Sequence changes in a minibinder against PTS sugar transporter subunit IIA

The target was PTS sugar transporter subunit IIA from Selenomonadaceae.

Target sequence: MKMIFVANEHLATALQESLAGYFDRPDTAAVDFCYPDHEAGTRRLAKILSEALDRNPAENFLILADTFGSTAYNETSLLLSRTGLSGRAVVVTGMNLPMAIKYYGLKDAVSLGYLHELQEDAAKESYAG

Starting binder sequence: DRRKDLLSELSEWLAEQQSEFLRRNPGASGEEERELYRALEELFDEFLQMDDEEMEEFIRERQ

This is the structural model for those sequences.
């Protein structure tokens, strides 16, 4: 599956660069939704999705987003809906480096549905802790 | 960086175990696959808690 970081401003690129400290040249993409031109971010995300599907028509997407309700999150959700990709993508919010490391390390060894369940379990443990 | 190499090697090995399992077990149920995924996740989590020497040994044992 293809892993993509999305966030407002420069957080997506920063997290992608930080992940490169743990894996050798990780195969990811990052989209920064920068003020004032958030539509540039949407266009870049659309290109990344299209190119990934050109390479592998059966590709699934794991998208790590900064926060629920951010411009990046909202634009990503809308784009997935408009392109009919919602059933082939999982969007995980509250992204951080431990999450990125774990998800990247497992993305080719487990299913998209399993990664979605991991996000739900982690959220419950955060509230309990 | 050696730790990067080891982490990438583990990730590739985990993907190979998943591939090999599905190849050997074409009729595996969704629950059997999920049990495999839990085992692979646990190995990854265990690996992340290791120091460099432990990581080296872990990888060597799985060659």
């Amino acid at each position: 599956m293809k892993m993509i970081f999305v966030a407002n401003e420069h957080l997506a690129t920063a997290l992608q660069e930080s992940l490169a400290g743990y894996f050798d040249r990780p195969d990811t993409a990052a989209v920064d939704f920068c003020y004032p031109d958030h539509e540039a971010g949407t266009r870049r995300l659309a290109k990344i999705l299209s190119e990934a599907l050109d390479r592998n028509p059966a590709e699934n997407f794991l998208i790590l987003a900064d926060t629920f309700g951010s411009t990046a999150y909202n634009e990503t959700s809308l784009l997935l809906s408009r392109t009919g990709l919602s059933g082939r993508a999982v969007v995980v919010t509250g992204m951080n480096l431990p999450m990125a490391i774990k998800y990247y390390g497992l993305k080719d060894a487990v299913s998209l549905g399993y990664l979605h369940e991991l996000q739900e379990d982690a959220a419950k443990e955060s509230y309990a802790g | 960086d050696r730790r990067k190499d080891l982490l990438s090697e583990l990730s590739e090995w985990l993907a190979e175990q998943q591939s090999e399992f599905l190849r050997r077990n074409p009729g595996a149920s969704g629950e059997e696959e999920r049990e495999l995924y839990r085992a692979l996740e646990e190995l990854f989590d265990e690996f992340l808690q290791m120091d460099d020497e432990e990581m080296e040994e872990f990888i060597r044992e799985r060659q």

Nothing was measured in the laboratory: all structures and effects on binding were computed predictions.

The first candidate changed F to Q at position 44, in the binder's second helix, and was inferior to the starting design by the score. F44 had rested against target I101, K102, G105 and L106. Glutamine formed a hydrogen bond to the K102 backbone but lost I101 and L106, suggesting that a polar group was a poor exchange for a hydrophobic one here. The starting design remained the incumbent, the best so far and the basis for the next change.

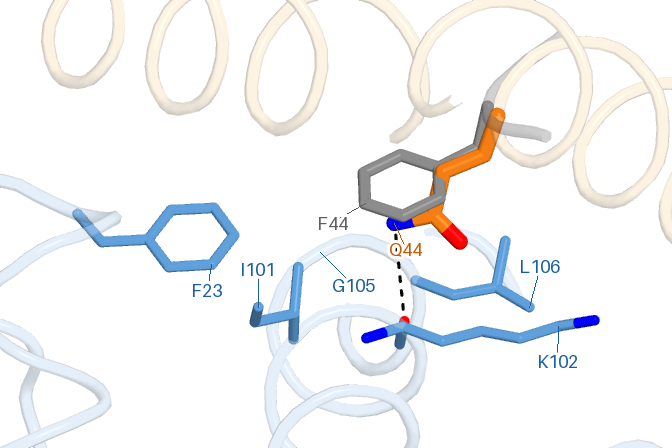
F to Q at position 44, with the old side chain in gray, the new one in orange, and target F23, I101, K102, G105 and L106 in blue. Here and below, any dashes link polar atoms that lie close in one sampled model; the text goes by what most predictions agree on, which may be fewer bonds.

Changing R to K at position 34, in the same helix, was predicted to be harmless. Lysine kept the salt bridge to target E117 while giving up arginine's contact with target Y114, so that contact appeared to matter little. The change was not retained.

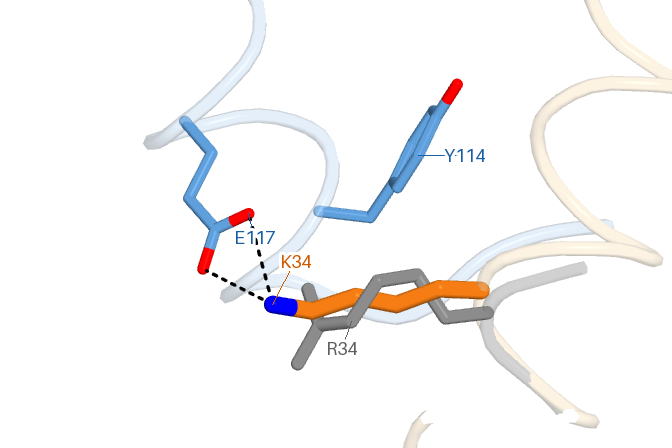
R to K at position 34, beside target Y114 and E117.

With L to I at position 14, in the first helix, predicted affinity fell. Leucine had only grazed target G105, L106 and A109, whereas isoleucine settled against A109, and binder S8 gained a hydrogen bond to the backbone of target D24. These contacts did not explain the loss, and leucine stayed.

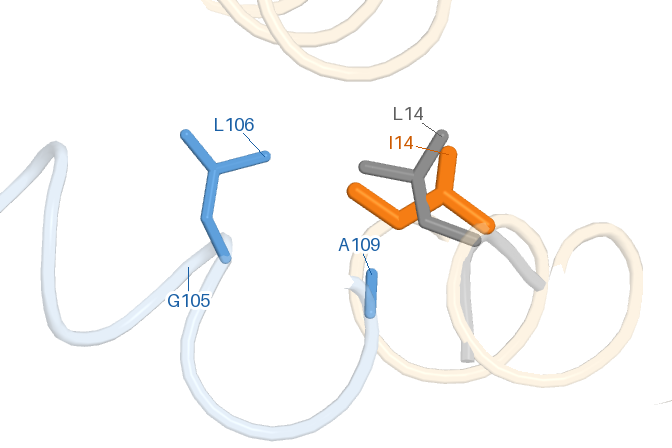
L to I at position 14, near target G105, L106 and A109.

The next candidate, E to M at position 41 in the second helix, came out behind in the prediction. Glutamate had formed a salt bridge with target K102 and a hydrogen bond with target Y114. Methionine preserved the packing against target L106, Y114 and L118 but supplied neither polar interaction, which probably accounted for the difference. E41 was kept.

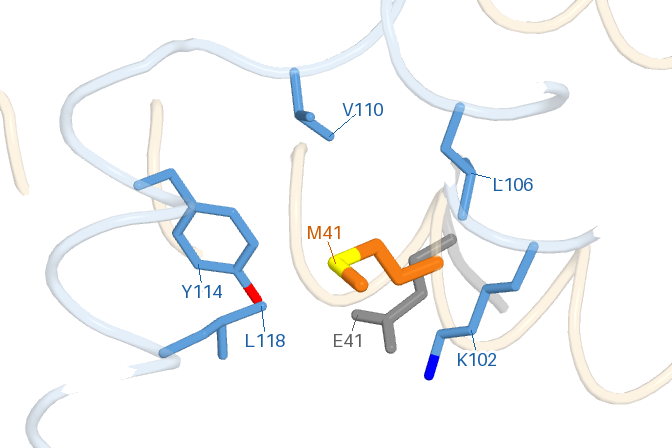
E to M at position 41, among target K102, L106, V110, Y114 and L118.

A change of L to R at position 7, in the first helix, gave a predicted gain. Like leucine, arginine lay against target Y22 and F23, but it also donated a hydrogen bond to the Y22 backbone. Its long chain and polar tip seemed suited to doing both jobs. Elsewhere, binder S8 bonded to the backbone of target D24 and binder F44 reached target F23, while binder E41 lost touch with target L118. This candidate became the incumbent.

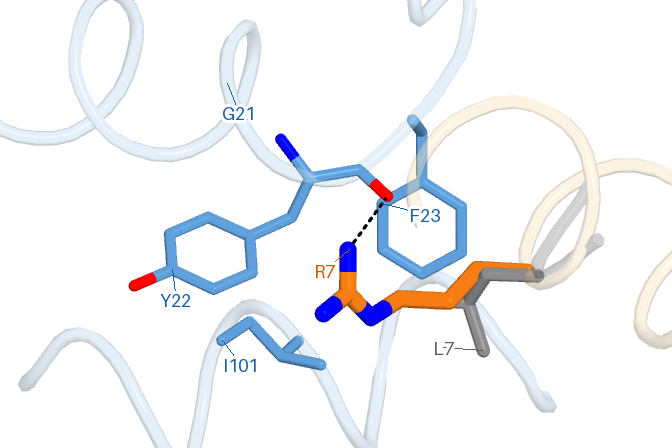
L to R at position 7, with target G21, Y22, F23 and I101.

Three changes were then made together: S to A at position 11, Q to K at position 18, and R to D at position 34. Predicted affinity rose, and all three were carried forward. In the first helix, A11 stayed against target G105 without serine's hydrogen bond to its backbone. K18 kept glutamine's contact with target A109 and extended to target V110, adding both packing and a backbone hydrogen bond. In the second helix, D34 replaced a salt bridge to target E117 with a potentially repulsive pairing of negative charges. The new K18 contacts offered a plausible explanation, but no single change could be credited.

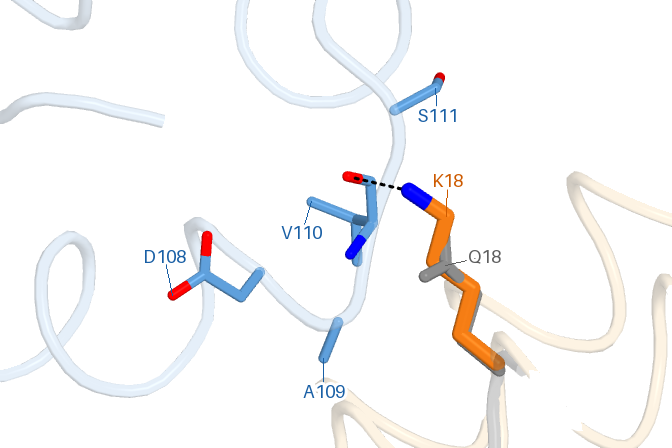
Q to K at position 18, alongside target D108, A109, V110 and S111.

The change of D to R at position 5, early in the first helix, left the candidate level with the incumbent by the score. Aspartate had sat near the like charge of target D24, while arginine made no lasting contact with the target. Relieving the apparent repulsion seemed to offer little, and D5 remained.

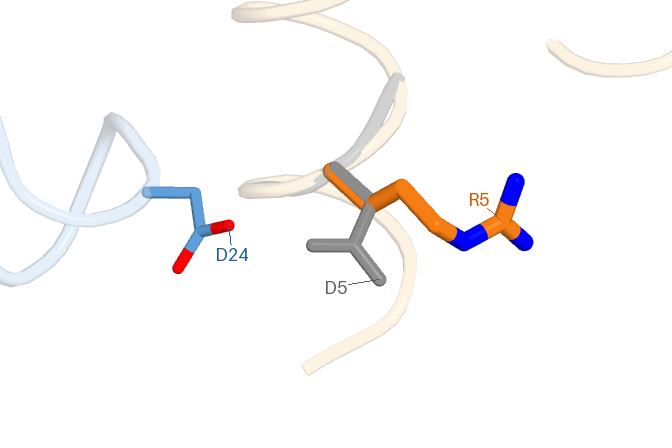
D to R at position 5, near target D24.

Changing R to Q at position 7 was predicted to be harmful. Glutamine retained the hydrogen bond to the backbone of target Y22 and the contact with target F23, but no longer packed against Y22. The hydrogen bond alone therefore seemed insufficient; arginine's greater length or its charge probably contributed as well. R7 was kept.

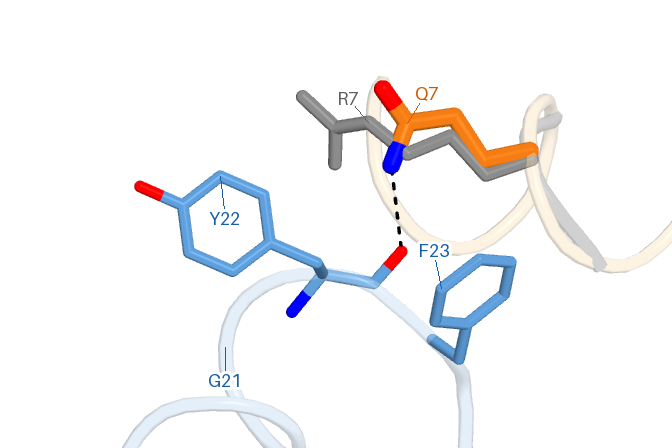
R to Q at position 7, beside target G21, Y22 and F23.

With R to I at position 38, in the second helix, predicted affinity was essentially unchanged. Both side chains leaned on target Y114, suggesting that this contact did not require a positive charge. The incumbent stood.

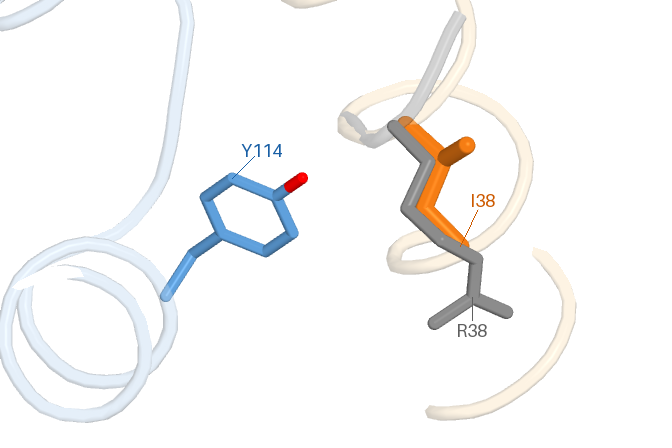
R to I at position 38, with target Y114.

Further along that helix, L to W at position 40 produced a predicted loss. Tryptophan met target A109 just as leucine had, so the contacts gave no clear reason. The bulky ring may have been harder to accommodate, and the change was discarded.

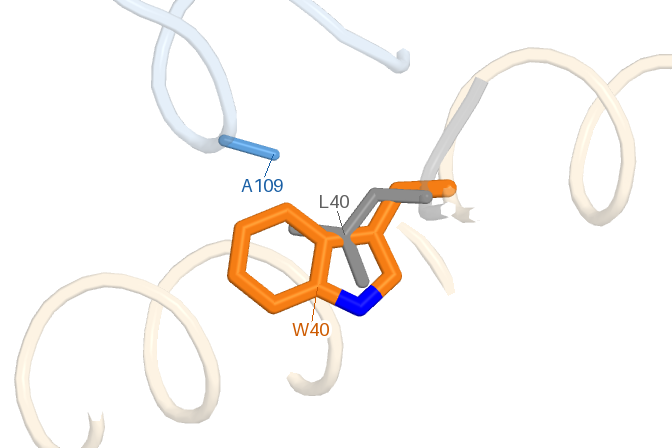
L to W at position 40, next to target A109.

The next candidate combined R to Q at position 3, L to F at position 14 and A to I at position 15, all in the first helix. It came out far behind in the prediction. Neither residue at position 3 engaged the target steadily. F14 made firmer contact with target L106 than leucine had, and I15 kept alanine's contact with target D108. However, binder K18 lost its packing and hydrogen bond with target V110, and binder L40 came away from target A109. Added bulk may have disturbed the neighbouring interface, although the changes were not separated. None was retained.

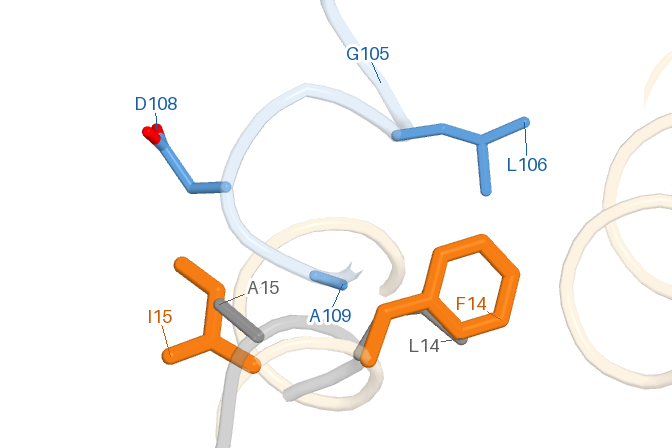
L to F at position 14 and A to I at position 15, with target G105, L106, D108 and A109.

Another combination, K to E at position 4, S to L at position 8 and E to F at position 41, was far inferior by the score. In the incumbent's first helix, K4 lay against target G21, Y22 and F23, and S8 bonded to the backbone of target D24; in the second, E41 made its polar links to target K102 and Y114. The candidate could not be placed reliably on the target, so its contacts were unknown. Removing polar interactions from both helices was a possible cause, as was adding an acid near D24. The incumbent was unchanged.

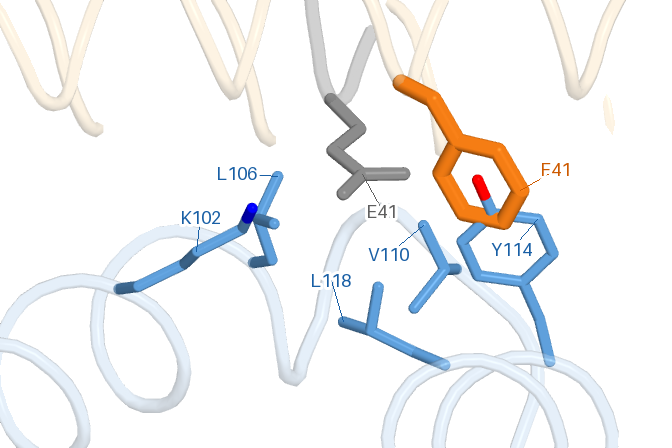
E to F at position 41, overlaid on the incumbent's pose, with target K102, L106, V110, Y114 and L118.

With F to D at position 44, predicted affinity fell sharply. The incumbent's phenylalanine covered target F23, I101, K102, G105 and L106, whereas the aspartate candidate had no dependable binding arrangement and was set aside. Burying a charge against this largely nonpolar surface would cost favorable interactions with water, an interpretation consistent with the smaller loss for uncharged glutamine.

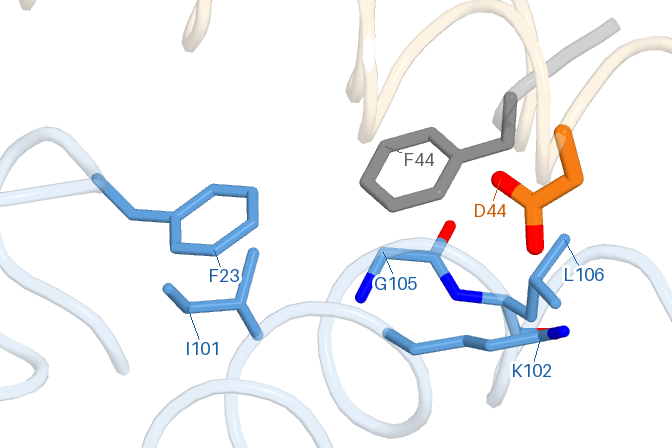
F to D at position 44, superimposed on the incumbent's pose, with target F23, I101, K102, G105 and L106.

Three changes in the first helix, D to Y at position 5, R to I at position 7 and A to F at position 15, together gave a large predicted loss. Y5 removed the like charge near target D24 but found no steady partner. I7 stayed against target F23 while losing both of arginine's interactions with target Y22, and F15 met target D108 as alanine had. Binder F44 also lost its contact with F23. The loss of the Y22 interactions fitted the earlier results at position 7, though bulk at position 15 may also have contributed. All three changes were dropped.

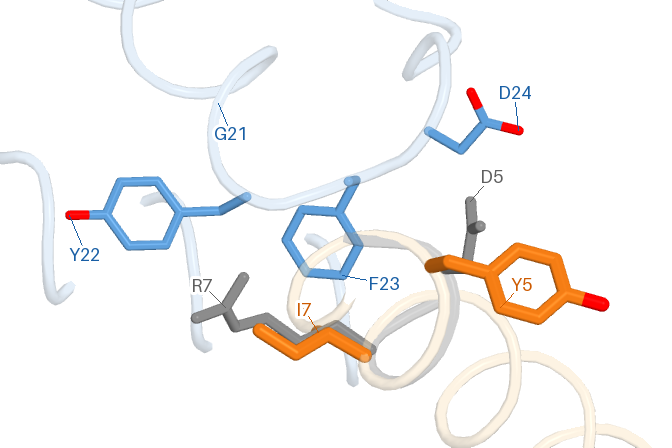
R to I at position 7 and D to Y at position 5, with target G21, Y22, F23 and D24.

A candidate carrying R to K at position 3, F to L at position 44 and Q to G at position 49 came out about even in the prediction. K3 brushed target Y22, where arginine had made no steady contact, and position 49 in the second helix had no steady target partner before or after. L44 held on to target K102, G105 and L106 but not F23 or I101. The changes could have been individually neutral or could have offset one another, and the combination was not adopted.

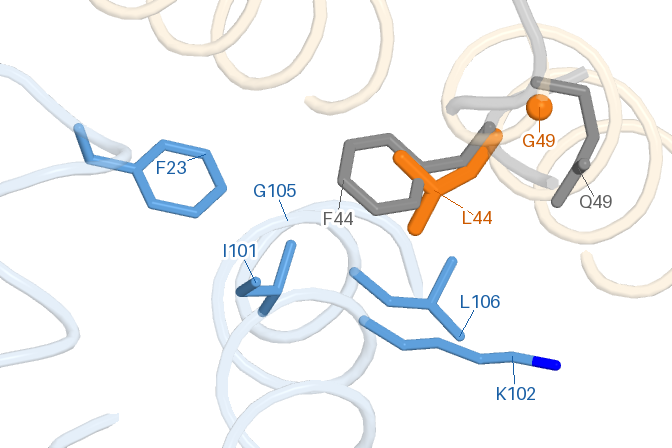
F to L at position 44 and Q to G at position 49, with target F23, I101, K102, G105 and L106.

Made alone, F to L at position 44 was superior by the score, and this candidate became the incumbent. Leucine again kept target K102, G105 and L106 and gave up F23 and I101, while binder K4 gained contact with target D24 and binder E41 regained target L118. A smaller hydrophobic side chain may have let both helices settle more closely. The result also implied that the other changes in the preceding candidate had cancelled a gain, perhaps because glycine tends to destabilize helices.

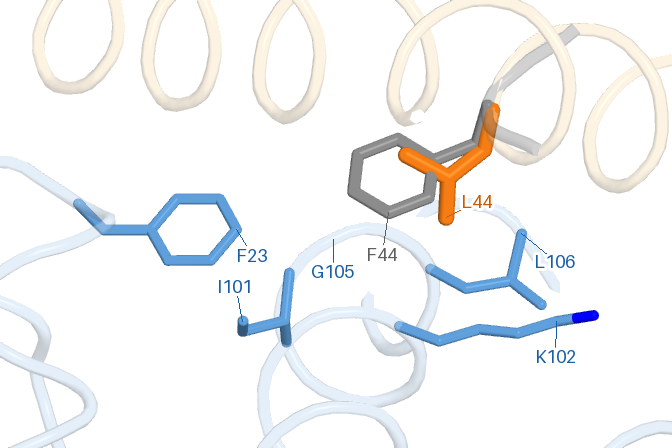
F to L at position 44, among target F23, I101, K102, G105 and L106.

Changing K to F at position 4 was predicted to be harmful. Phenylalanine still rested on target Y22, F23 and D24, but lacked lysine's contact with target G21 and its hydrogen bond to the backbone of target A20. A positively charged hydrogen bond donor probably suited the exposed carbonyl groups at the end of this target helix, and K4 stayed.

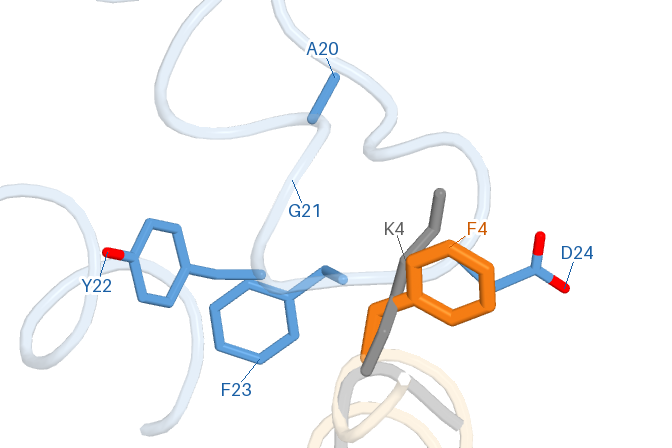
K to F at position 4, beside target A20, G21, Y22, F23 and D24.

With L to K at position 40, predicted affinity fell steeply. Leucine had lain against target A109, but the lysine candidate's placement was too uncertain for contacts to be assigned. Together with the tryptophan result, this suggested a confined, nonpolar site that tolerated neither charge nor extra bulk. L40 was kept.

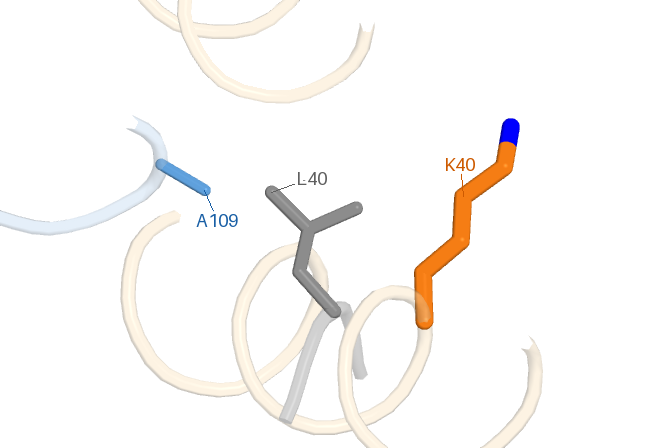
L to K at position 40, overlaid on the incumbent's pose, next to target A109.

A candidate with Y to N at position 37, R to G at position 38 and L to E at position 44, all in the second helix, came out far behind in the prediction. In the incumbent, Y37 spanned target A109, V110, S111 and Y114, R38 met Y114, and L44 covered target K102, G105 and L106. No reliable complex emerged for the candidate, which was discarded. An acid at position 44 recalled the aspartate result, but the missing aromatic ring and the glycine within a helix could also have contributed.

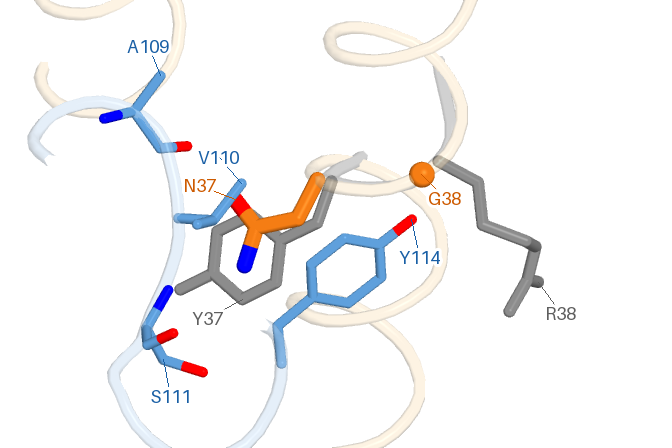
Y to N at position 37 and R to G at position 38, superimposed on the incumbent's pose, with target A109, V110, S111 and Y114.

The best design overall thus carried L to R at position 7, S to A at position 11, Q to K at position 18, R to D at position 34 and F to L at position 44. It was far superior to the starting design by the score, and its interface was predicted with confidence.

Final binder sequence: DRRKDLRSELAEWLAEQKSEFLRRNPGASGEEEDELYRALEELLDEFLQMDDEEMEEFIRERQ

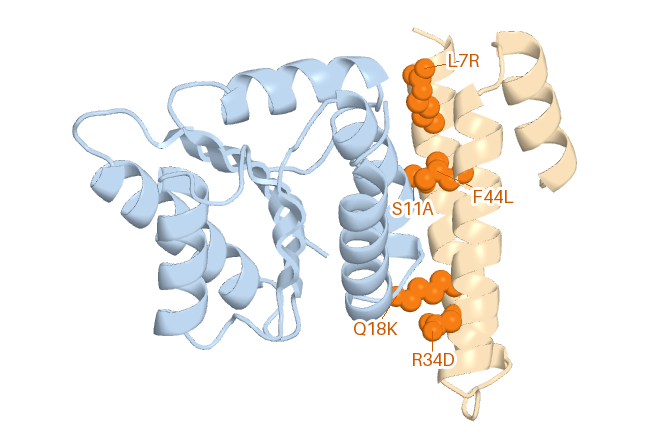
The whole final complex, with the target in pale blue, the binder in pale orange, and the side chains that differ from the start as orange spheres.

Against this target, the predictions favored a binder with moderately sized hydrophobic side chains at the centre of the interface and long polar ones around them. In the second helix, leucine was the best residue tried at position 44, over target K102, G105 and L106, and at position 40, against target A109. Glutamate was preferred at position 41, where it linked target K102 and Y114. In the first helix, the predictions favored lysine at position 4 and arginine at position 7, each combining packing with a hydrogen bond to the target backbone, at A20 and Y22 respectively. Binder K18 did the same at target V110, and binder Y37 gave broad aromatic contact nearby, although neither position was varied alone. Charge seemed to matter little at binder positions 5 and 38, and the salt bridge at position 34 appeared dispensable.

The predictions disfavored polar or acidic residues at binder position 44, charge or a large ring at position 40, and hydrophobic replacements for the hydrogen-bonding side chains at positions 4, 7 and 41. They also argued against isoleucine at position 14 and, less certainly because the changes came in combinations, against added bulk at positions 14 and 15.